Tuning a nanobody against an Xre/MbcA/ParS-like antitoxin domain

A leucine on one of the target's helices meets several residues of a single nanobody loop, with lysines and arginines lining another part of the site. The target is an antitoxin Xre/MbcA/ParS-like toxin-binding domain-containing protein from Alcaligenaceae. Every structure here, and every gain, loss or tie in binding, is a computational estimate rather than a measurement.

The target sequence: MSTTALLEEQRRVKEIARQIFGNEQKTTRWFTTPKERFGGRSPQQMSETTEGLQQVEQLLIALQEGYF

The starting nanobody: QVQLQESGGGLVQAGGSLRLSCAASGSIISISVAGWYRQAPGKEREFVAGISRSGRTQYADSVKGRFTISRDNAKNTVYLQMNSLKPEDTAVYYCAVLEPGVENLLYLEESDYDYWGQGTQVTVSS

In silico complex, binder last:
């Protein structure tokens, strides 16, 4: 994935998080806070690669899934 | 500013029941997502039960069928009914609240919640 394409995907994934957390401040806090499931890396650090960004997106989708 | 206060803990014999309450006060708009966590001595805090914005409930396997989470939005209060208590349920129980948008609380980490209560001790004797 090119650098431009990665930036576009980062923006798309951040918008998913904004919809979940409701505001920019909470979204930024979530992205900058180390996660145990990422081995102590933050979602922002994970998002620096294509593979890490896909893992961040998968986590956000899992948070949204509430099937009844 | 939001404050969460747990109550209802105490000493109970194995097989007994307790009902925990978590009341929210201050500037909270509503309790959307709430969870109960517990921490036994020498262990990490673990998920017990949760209720999502839509009212979906989730439970740790160790408490499923024995514990029931509920919410009273008019009182900004979340409850945990604990039946058939075992000595291994002994812990400090904490409530936590998050606004809004999450339906699967099993993917949350402790740092994701907006507010935490101070905790209430539950001790189950054999």
């Amino acid at each position: 994935m090119s650098t431009t394409a990665l930036l576009e995907e980062q923006r798309r994934v951040k918008e998913i998080a904004r919809q979940i957390f409701g505001n920019e401040q909470k979204t930024t806090r979530w992205f900058t806070t180390p996660k145990e499931r990422f081995g102590g890396r933050s979602p922002q650090q994970m998002s620096e690669t294509t593979e890490g960004l896909q893992q961040v997106e998968q986590l956000l989708i899992a948070l949204q899934e509430g099937y009844f | 500013q939001v404050q969460l206060q747990e109550s209802g803990g105490g000493l109970v014999q194995a097989g007994g029941s307790l009902r925990l309450s978590c009341a929210a006060s201050g500037s909270i708009i509503s309790i959307s997502v709430a969870g109960w966590y517990r921490q036994a001595p020498g262990k990490e805090r673990e998920f017990v039960a949760g209720i999502s914005r839509s009212g979906r409930t989730q439970y740790a396997d160790s408490v499923k069928g024995r514990f029931t989470i509920s919410r009273d939005n008019a009182k900004n209060t979340v409850y945990l009914q604990m039946n058939s208590l075992k000595p291994e349920d002994t812990a400090v129980y904490y409530c936590a609240v998050l606004e809004p948008g999450v339906e699967n609380l099993l993917y949350l980490e402790e740092s994701d919640y907006d507010y935490w209560g101070q905790g209430t001790q539950v001790t189950v004797s054999s």

Numbering runs sequentially along each chain, with no antibody scheme. That leucine is the target's L63, and the loop is the binder's CDR3. Each candidate is built from, and compared with, the best design so far, which we call the template.

Do S54T and R56I leave the nanobody binding better or worse than the template? Worse, by prediction. Both sit in CDR2, where S54 has no steady contact and R56 rests against the target's G66. The candidate has no reliable pose. A shorter, branched isoleucine may not reach that loop, but the two mutations cannot be separated.

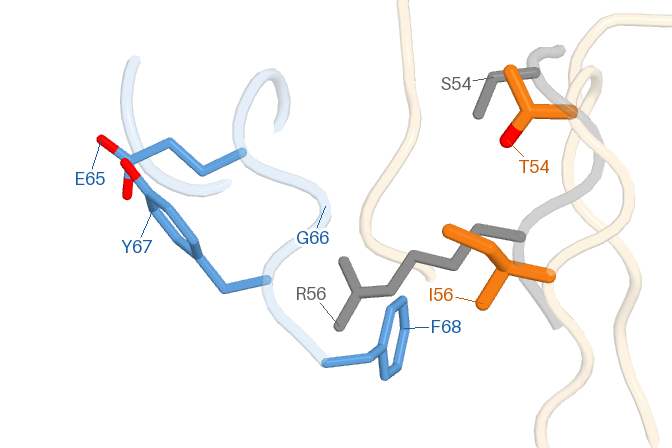
R56I and S54T near the target's E65 to F68, with old side chains in gray, new ones in orange and target residues in blue. The close-ups each come from a single predicted structure, whose polar contacts are dashed; a bond that most other predictions lack is treated as absent in the text.

Does E103K improve binding? No, predicted binding falls. E103, in CDR3, makes a backbone-to-backbone hydrogen bond with the target's L63 and lies against G66. Lysine reverses the charge but has the same backbone atoms, so that bond alone does not explain the drop, and the new placement is uncertain.

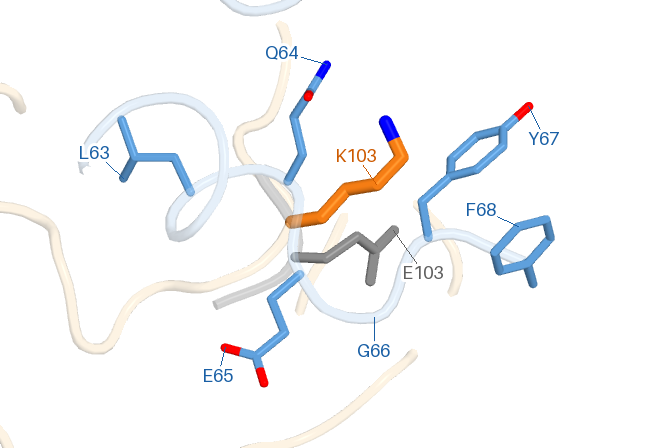
E103K beside the target's L63 to F68.

Is the candidate with S52F and D114S an improvement or a regression? A large predicted regression. S52 in CDR2 has no lasting contact, while D114 in CDR3 forms salt bridges with the target's K26 and R29. No dependable pose emerges. Losing that negative charge is a plausible cause, though the bulky phenylalanine could contribute.

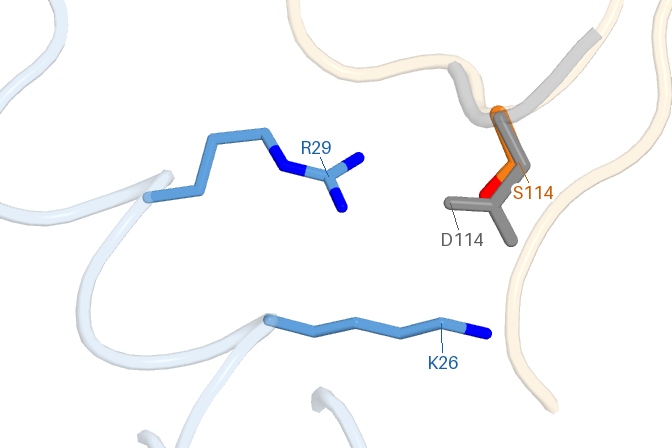
D114S with the target's K26 and R29.

Y107F with E109L: good idea or bad for binding? Bad, with a steep predicted drop and no settled pose. In the template's CDR3, Y107 packs against the target's R37, L59, A62 and L63. E109 lies along K35 and E36 and hydrogen-bonds to the backbone of E36 and R37. The pair removes a hydroxyl and a carboxylate, and either may be missed.

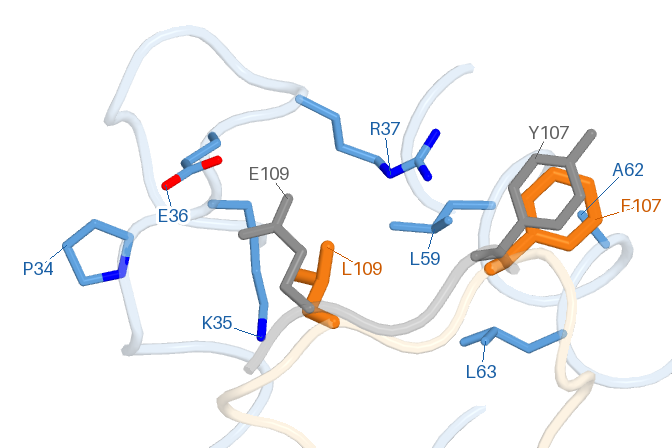
Y107F and E109L overlaid on the template's pose, with the target's P34 to R37, L59, A62 and L63.

Does S111D make for a better fit at the interface? No, modelled binding worsens. S111 in CDR3 only grazes the target's T33, P34 and K35. An aspartate near a lysine sounds attractive, but it also adds charge beside the binder's own E109 and D112. Without a trustworthy pose, that repulsion is only a guess.

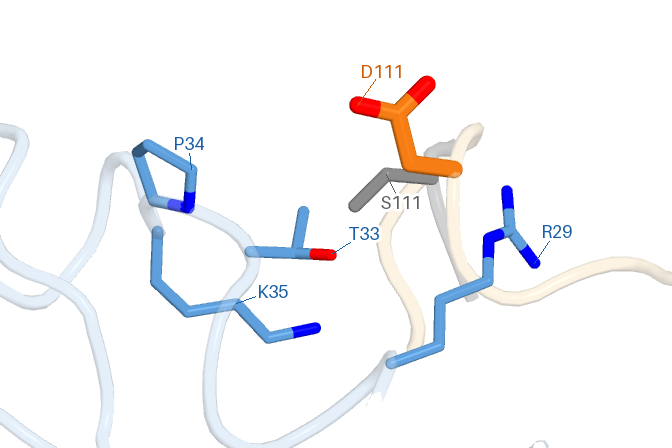
S111D near the target's R29, T33, P34 and K35.

Does E103W leave binding stronger or weaker? Much weaker, the prediction says, and the candidate cannot be placed with confidence. Both lysine and tryptophan now fall short of glutamate next to the target's L63 and G66, which suggests that this spot suits a flexible, acidic side chain.

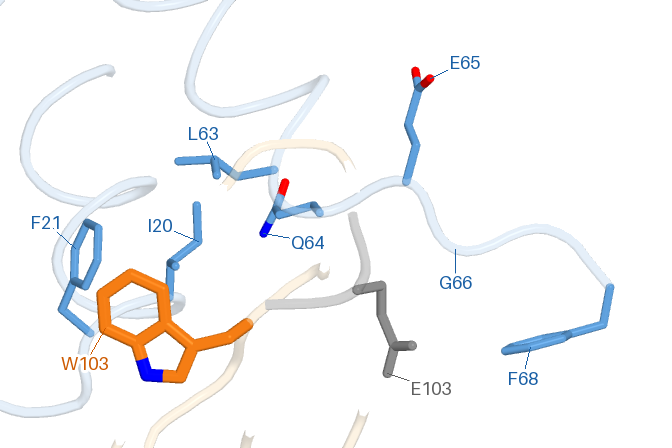
E103W overlaid on the template's pose, with the target's I20, F21, L63 to G66 and F68.

Do E103K and E109D together improve binding? No, predicted binding falls sharply, and the pose is unresolved. E103K alone costs less, so suspicion lands on the shorter acid at 109, which may struggle to reach the backbone of the target's E36 and R37.

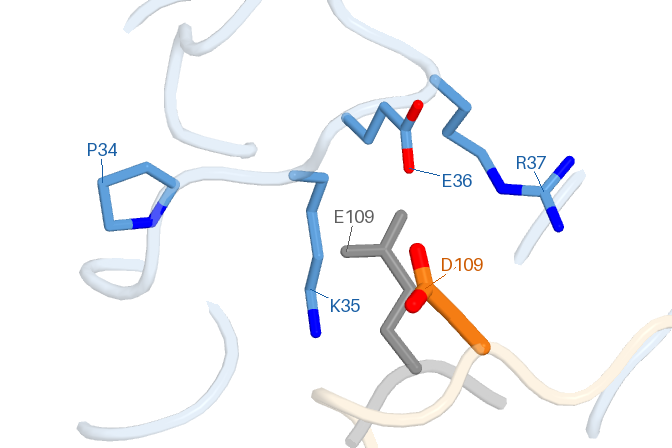
E109D beside the target's P34 to R37.

Are G101D and N104K a step forward or back? A long step back in the model. In CDR3, G101 just brushes the target's I20, and N104 bonds backbone to backbone with L63. The candidate puts charges near both hydrophobic residues and finds no convincing pose, but this pair cannot tell us which charge matters.

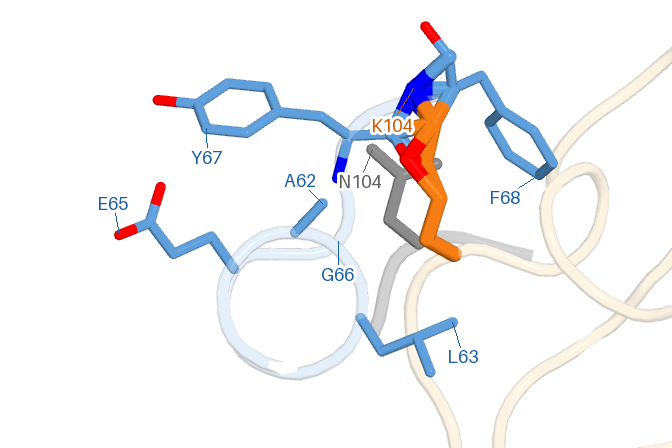
N104K with the target's A62, L63 and E65 to F68.

Is P100M with E109Q a good idea for binding? No, expected affinity drops heavily. P100 in CDR3 has only glancing contact with the target's I20 and F21. Glutamine keeps E109's length and removes a like charge near the target's E36, but it is a weaker hydrogen-bond acceptor for that loop's backbone. The pose is uncertain, and methionine may share the blame.

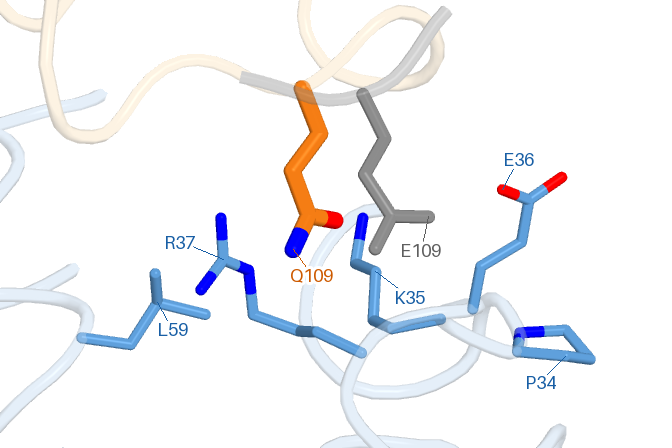
E109Q overlaid on the template's pose, with the target's P34 to R37 and L59.

Does E109D alone improve the fit? No, predicted binding is far worse, with no reliable pose. The charge is unchanged and the side chain is just one carbon shorter. Reach therefore seems to matter for bonding to the backbone of the target's E36 and R37.

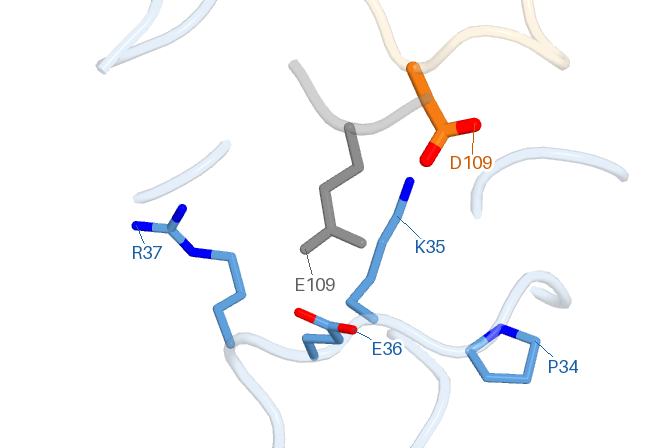
E109D with the target's P34, K35, E36 and R37.

Does N104K by itself bind better or worse than the template? Far worse, as computed, so it needs no help from G101D to do damage. The template's bond to the target's L63 uses backbone atoms, and no clear pose shows what becomes of it. Perhaps asparagine supports a loop shape that lysine does not.

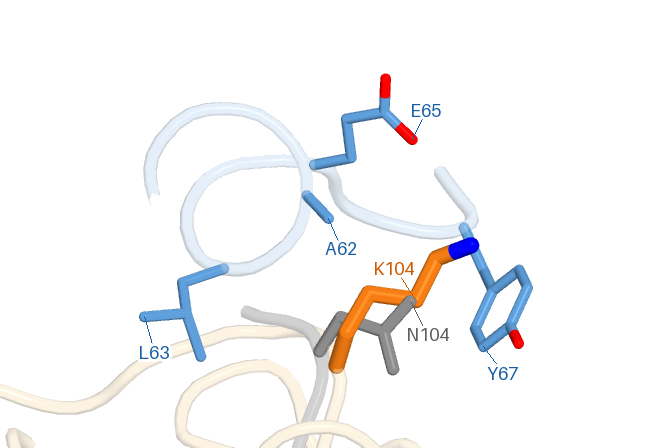
N104K near the target's A62, L63, E65 and Y67.

Does P100S improve binding? Yes, predicted binding rises, and this becomes the template. Where proline hardly touches the target, serine hydrogen-bonds to the backbone of I20. The pose shifts: the binder's L98 now packs against the target's F21, and V102 against I20 and Q64. R56 leaves G66, and E103 and N104 lose their backbone bonds to L63. Removing the rigid proline ring probably lets CDR3 settle against the I20 helix.

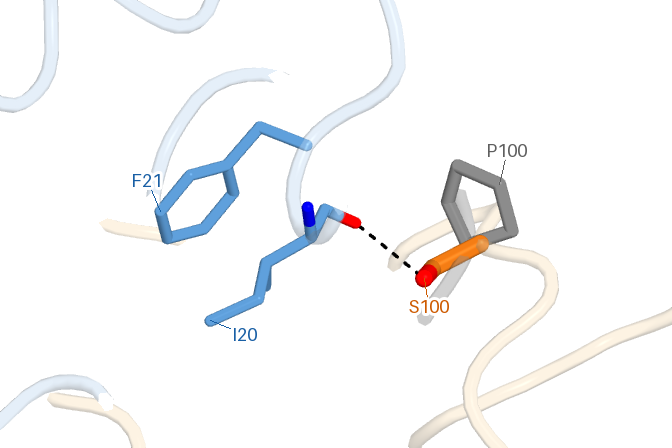
P100S beside the target's I20 and F21.

Is the candidate with L108W and S111W an improvement or a regression? A severe predicted regression. In this template's CDR3, L108 packs against the target's L63 and S111 hydrogen-bonds to K35. Two tryptophans may be too much bulk for those spots, though the uncertain pose singles out neither.

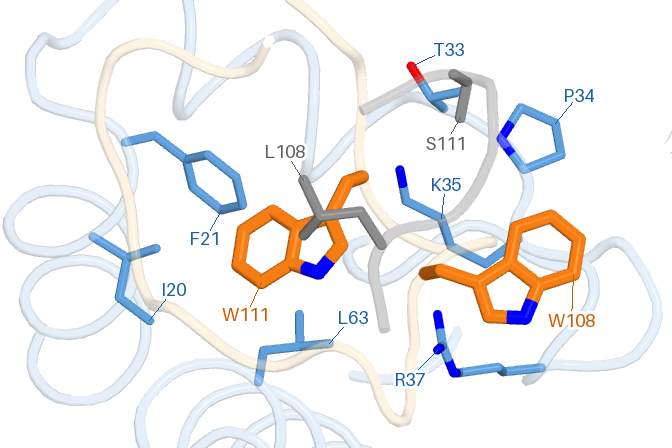
L108W and S111W overlaid on the template's pose, with the target's I20, F21, T33 to K35, R37 and L63.

E103K on the P100S template: good idea or bad? Bad, as predicted binding drops. Here E103 has no steady contact, whereas K103 bonds to the backbone of the target's L63 and touches Q64. The pose shifts, giving the binder's G101 a backbone bond with I20 and bringing S100 and V102 against F21. However, S100 loses its bond to I20, L98 leaves F21, and R56 loses a bond to E65's backbone. The contacts alone do not explain the net loss.

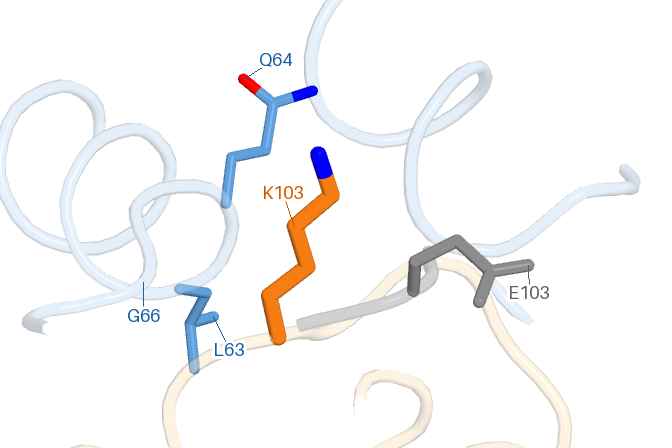
E103K with the target's L63, Q64 and G66, the template overlaid on the new pose.

Do D112E and D114T improve complementarity? No, modelled binding is much worse, with no dependable pose. In CDR3, D112 hydrogen-bonds to the target's W30 and forms a salt bridge with K35, while D114 pairs with K26 and R29. Lengthening one acid and removing the other probably disrupts this charge pairing.

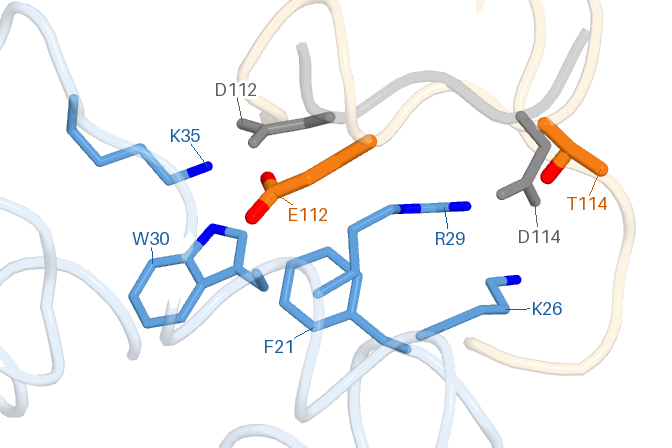
D112E and D114T overlaid on the template's pose, with the target's F21, K26, R29, W30 and K35.

Do I31S and G101T leave binding better or worse? Far better, by prediction, and both pass into the template. Position 31 in CDR1 has no steady contact before or after. T101 makes a backbone-to-backbone bond with the target's I20, which G101 lacks in the template. S100 trades its hydrogen bond for packing against I20 and F21, V102 leaves I20 and packs against L63, and R56 loses its bond to E65. Threonine may steady the loop, but neither mutation is tested alone.

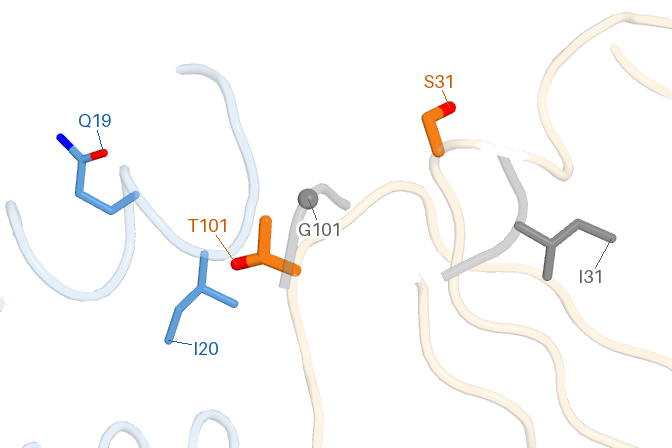
G101T and I31S, with the target's Q19 and I20.

Do Y107I and D114N improve binding? No, predicted binding falls a long way. I107 gives up tyrosine's packing against the target's R37, L59, A62 and L63, and only skims Y67 and F68. N114 touches K26 but makes neither salt bridge. The binder's L108 also loses L63. E99 swaps a backbone bond to K26 for a salt bridge, and D112 gains a bond to W30, but these apparently cannot compensate.

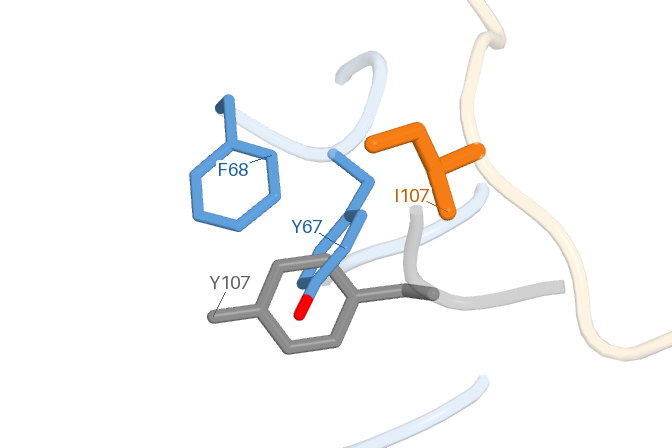
Y107I with the target's Y67 and F68, the template overlaid on the new pose.

The best design overall carries I31S, P100S and G101T. It is predicted to bind far better than the start, with a confidently modelled interface in which E103 and N104 again bond to the backbone of the target's L63.

Its sequence: QVQLQESGGGLVQAGGSLRLSCAASGSIISSSVAGWYRQAPGKEREFVAGISRSGRTQYADSVKGRFTISRDNAKNTVYLQMNSLKPEDTAVYYCAVLESTVENLLYLEESDYDYWGQGTQVTVSS

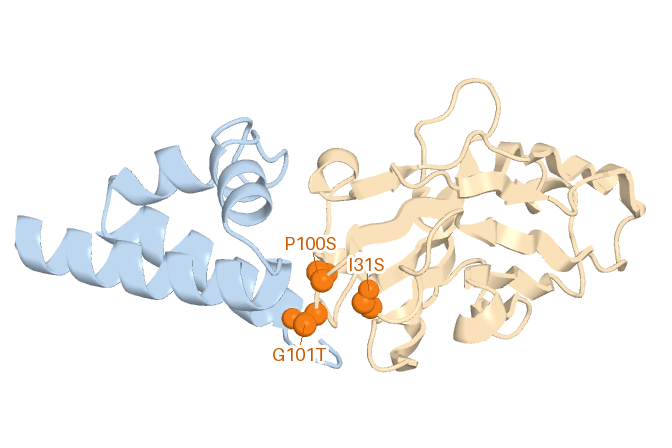
The final complex, with the target in pale blue, the binder in pale orange and side chains that differ from the start as orange spheres.

The predictions favor a CDR3 that surrounds the target's L63 with valine at 102, tyrosine at 107 and leucine at 108, while keeping glutamate at 103 and asparagine at 104. Against the target's I20 and F21, they favor leucine at 98 and small polar residues at 100 and 101, with the clearest evidence for serine in place of proline at 100.

On the charged side, they favor a full-length glutamate at 109 for the backbone of the target's E36 and R37, aspartate at 112 for K35, and aspartate at 114 for K26 and R29. They argue against lysine at 103 or 104, tryptophan at 103, and aspartate at 109 or 111. Replacing Y107, enlarging 108 and 111, or neutralizing D114 also looks costly, though that evidence comes only from paired mutations.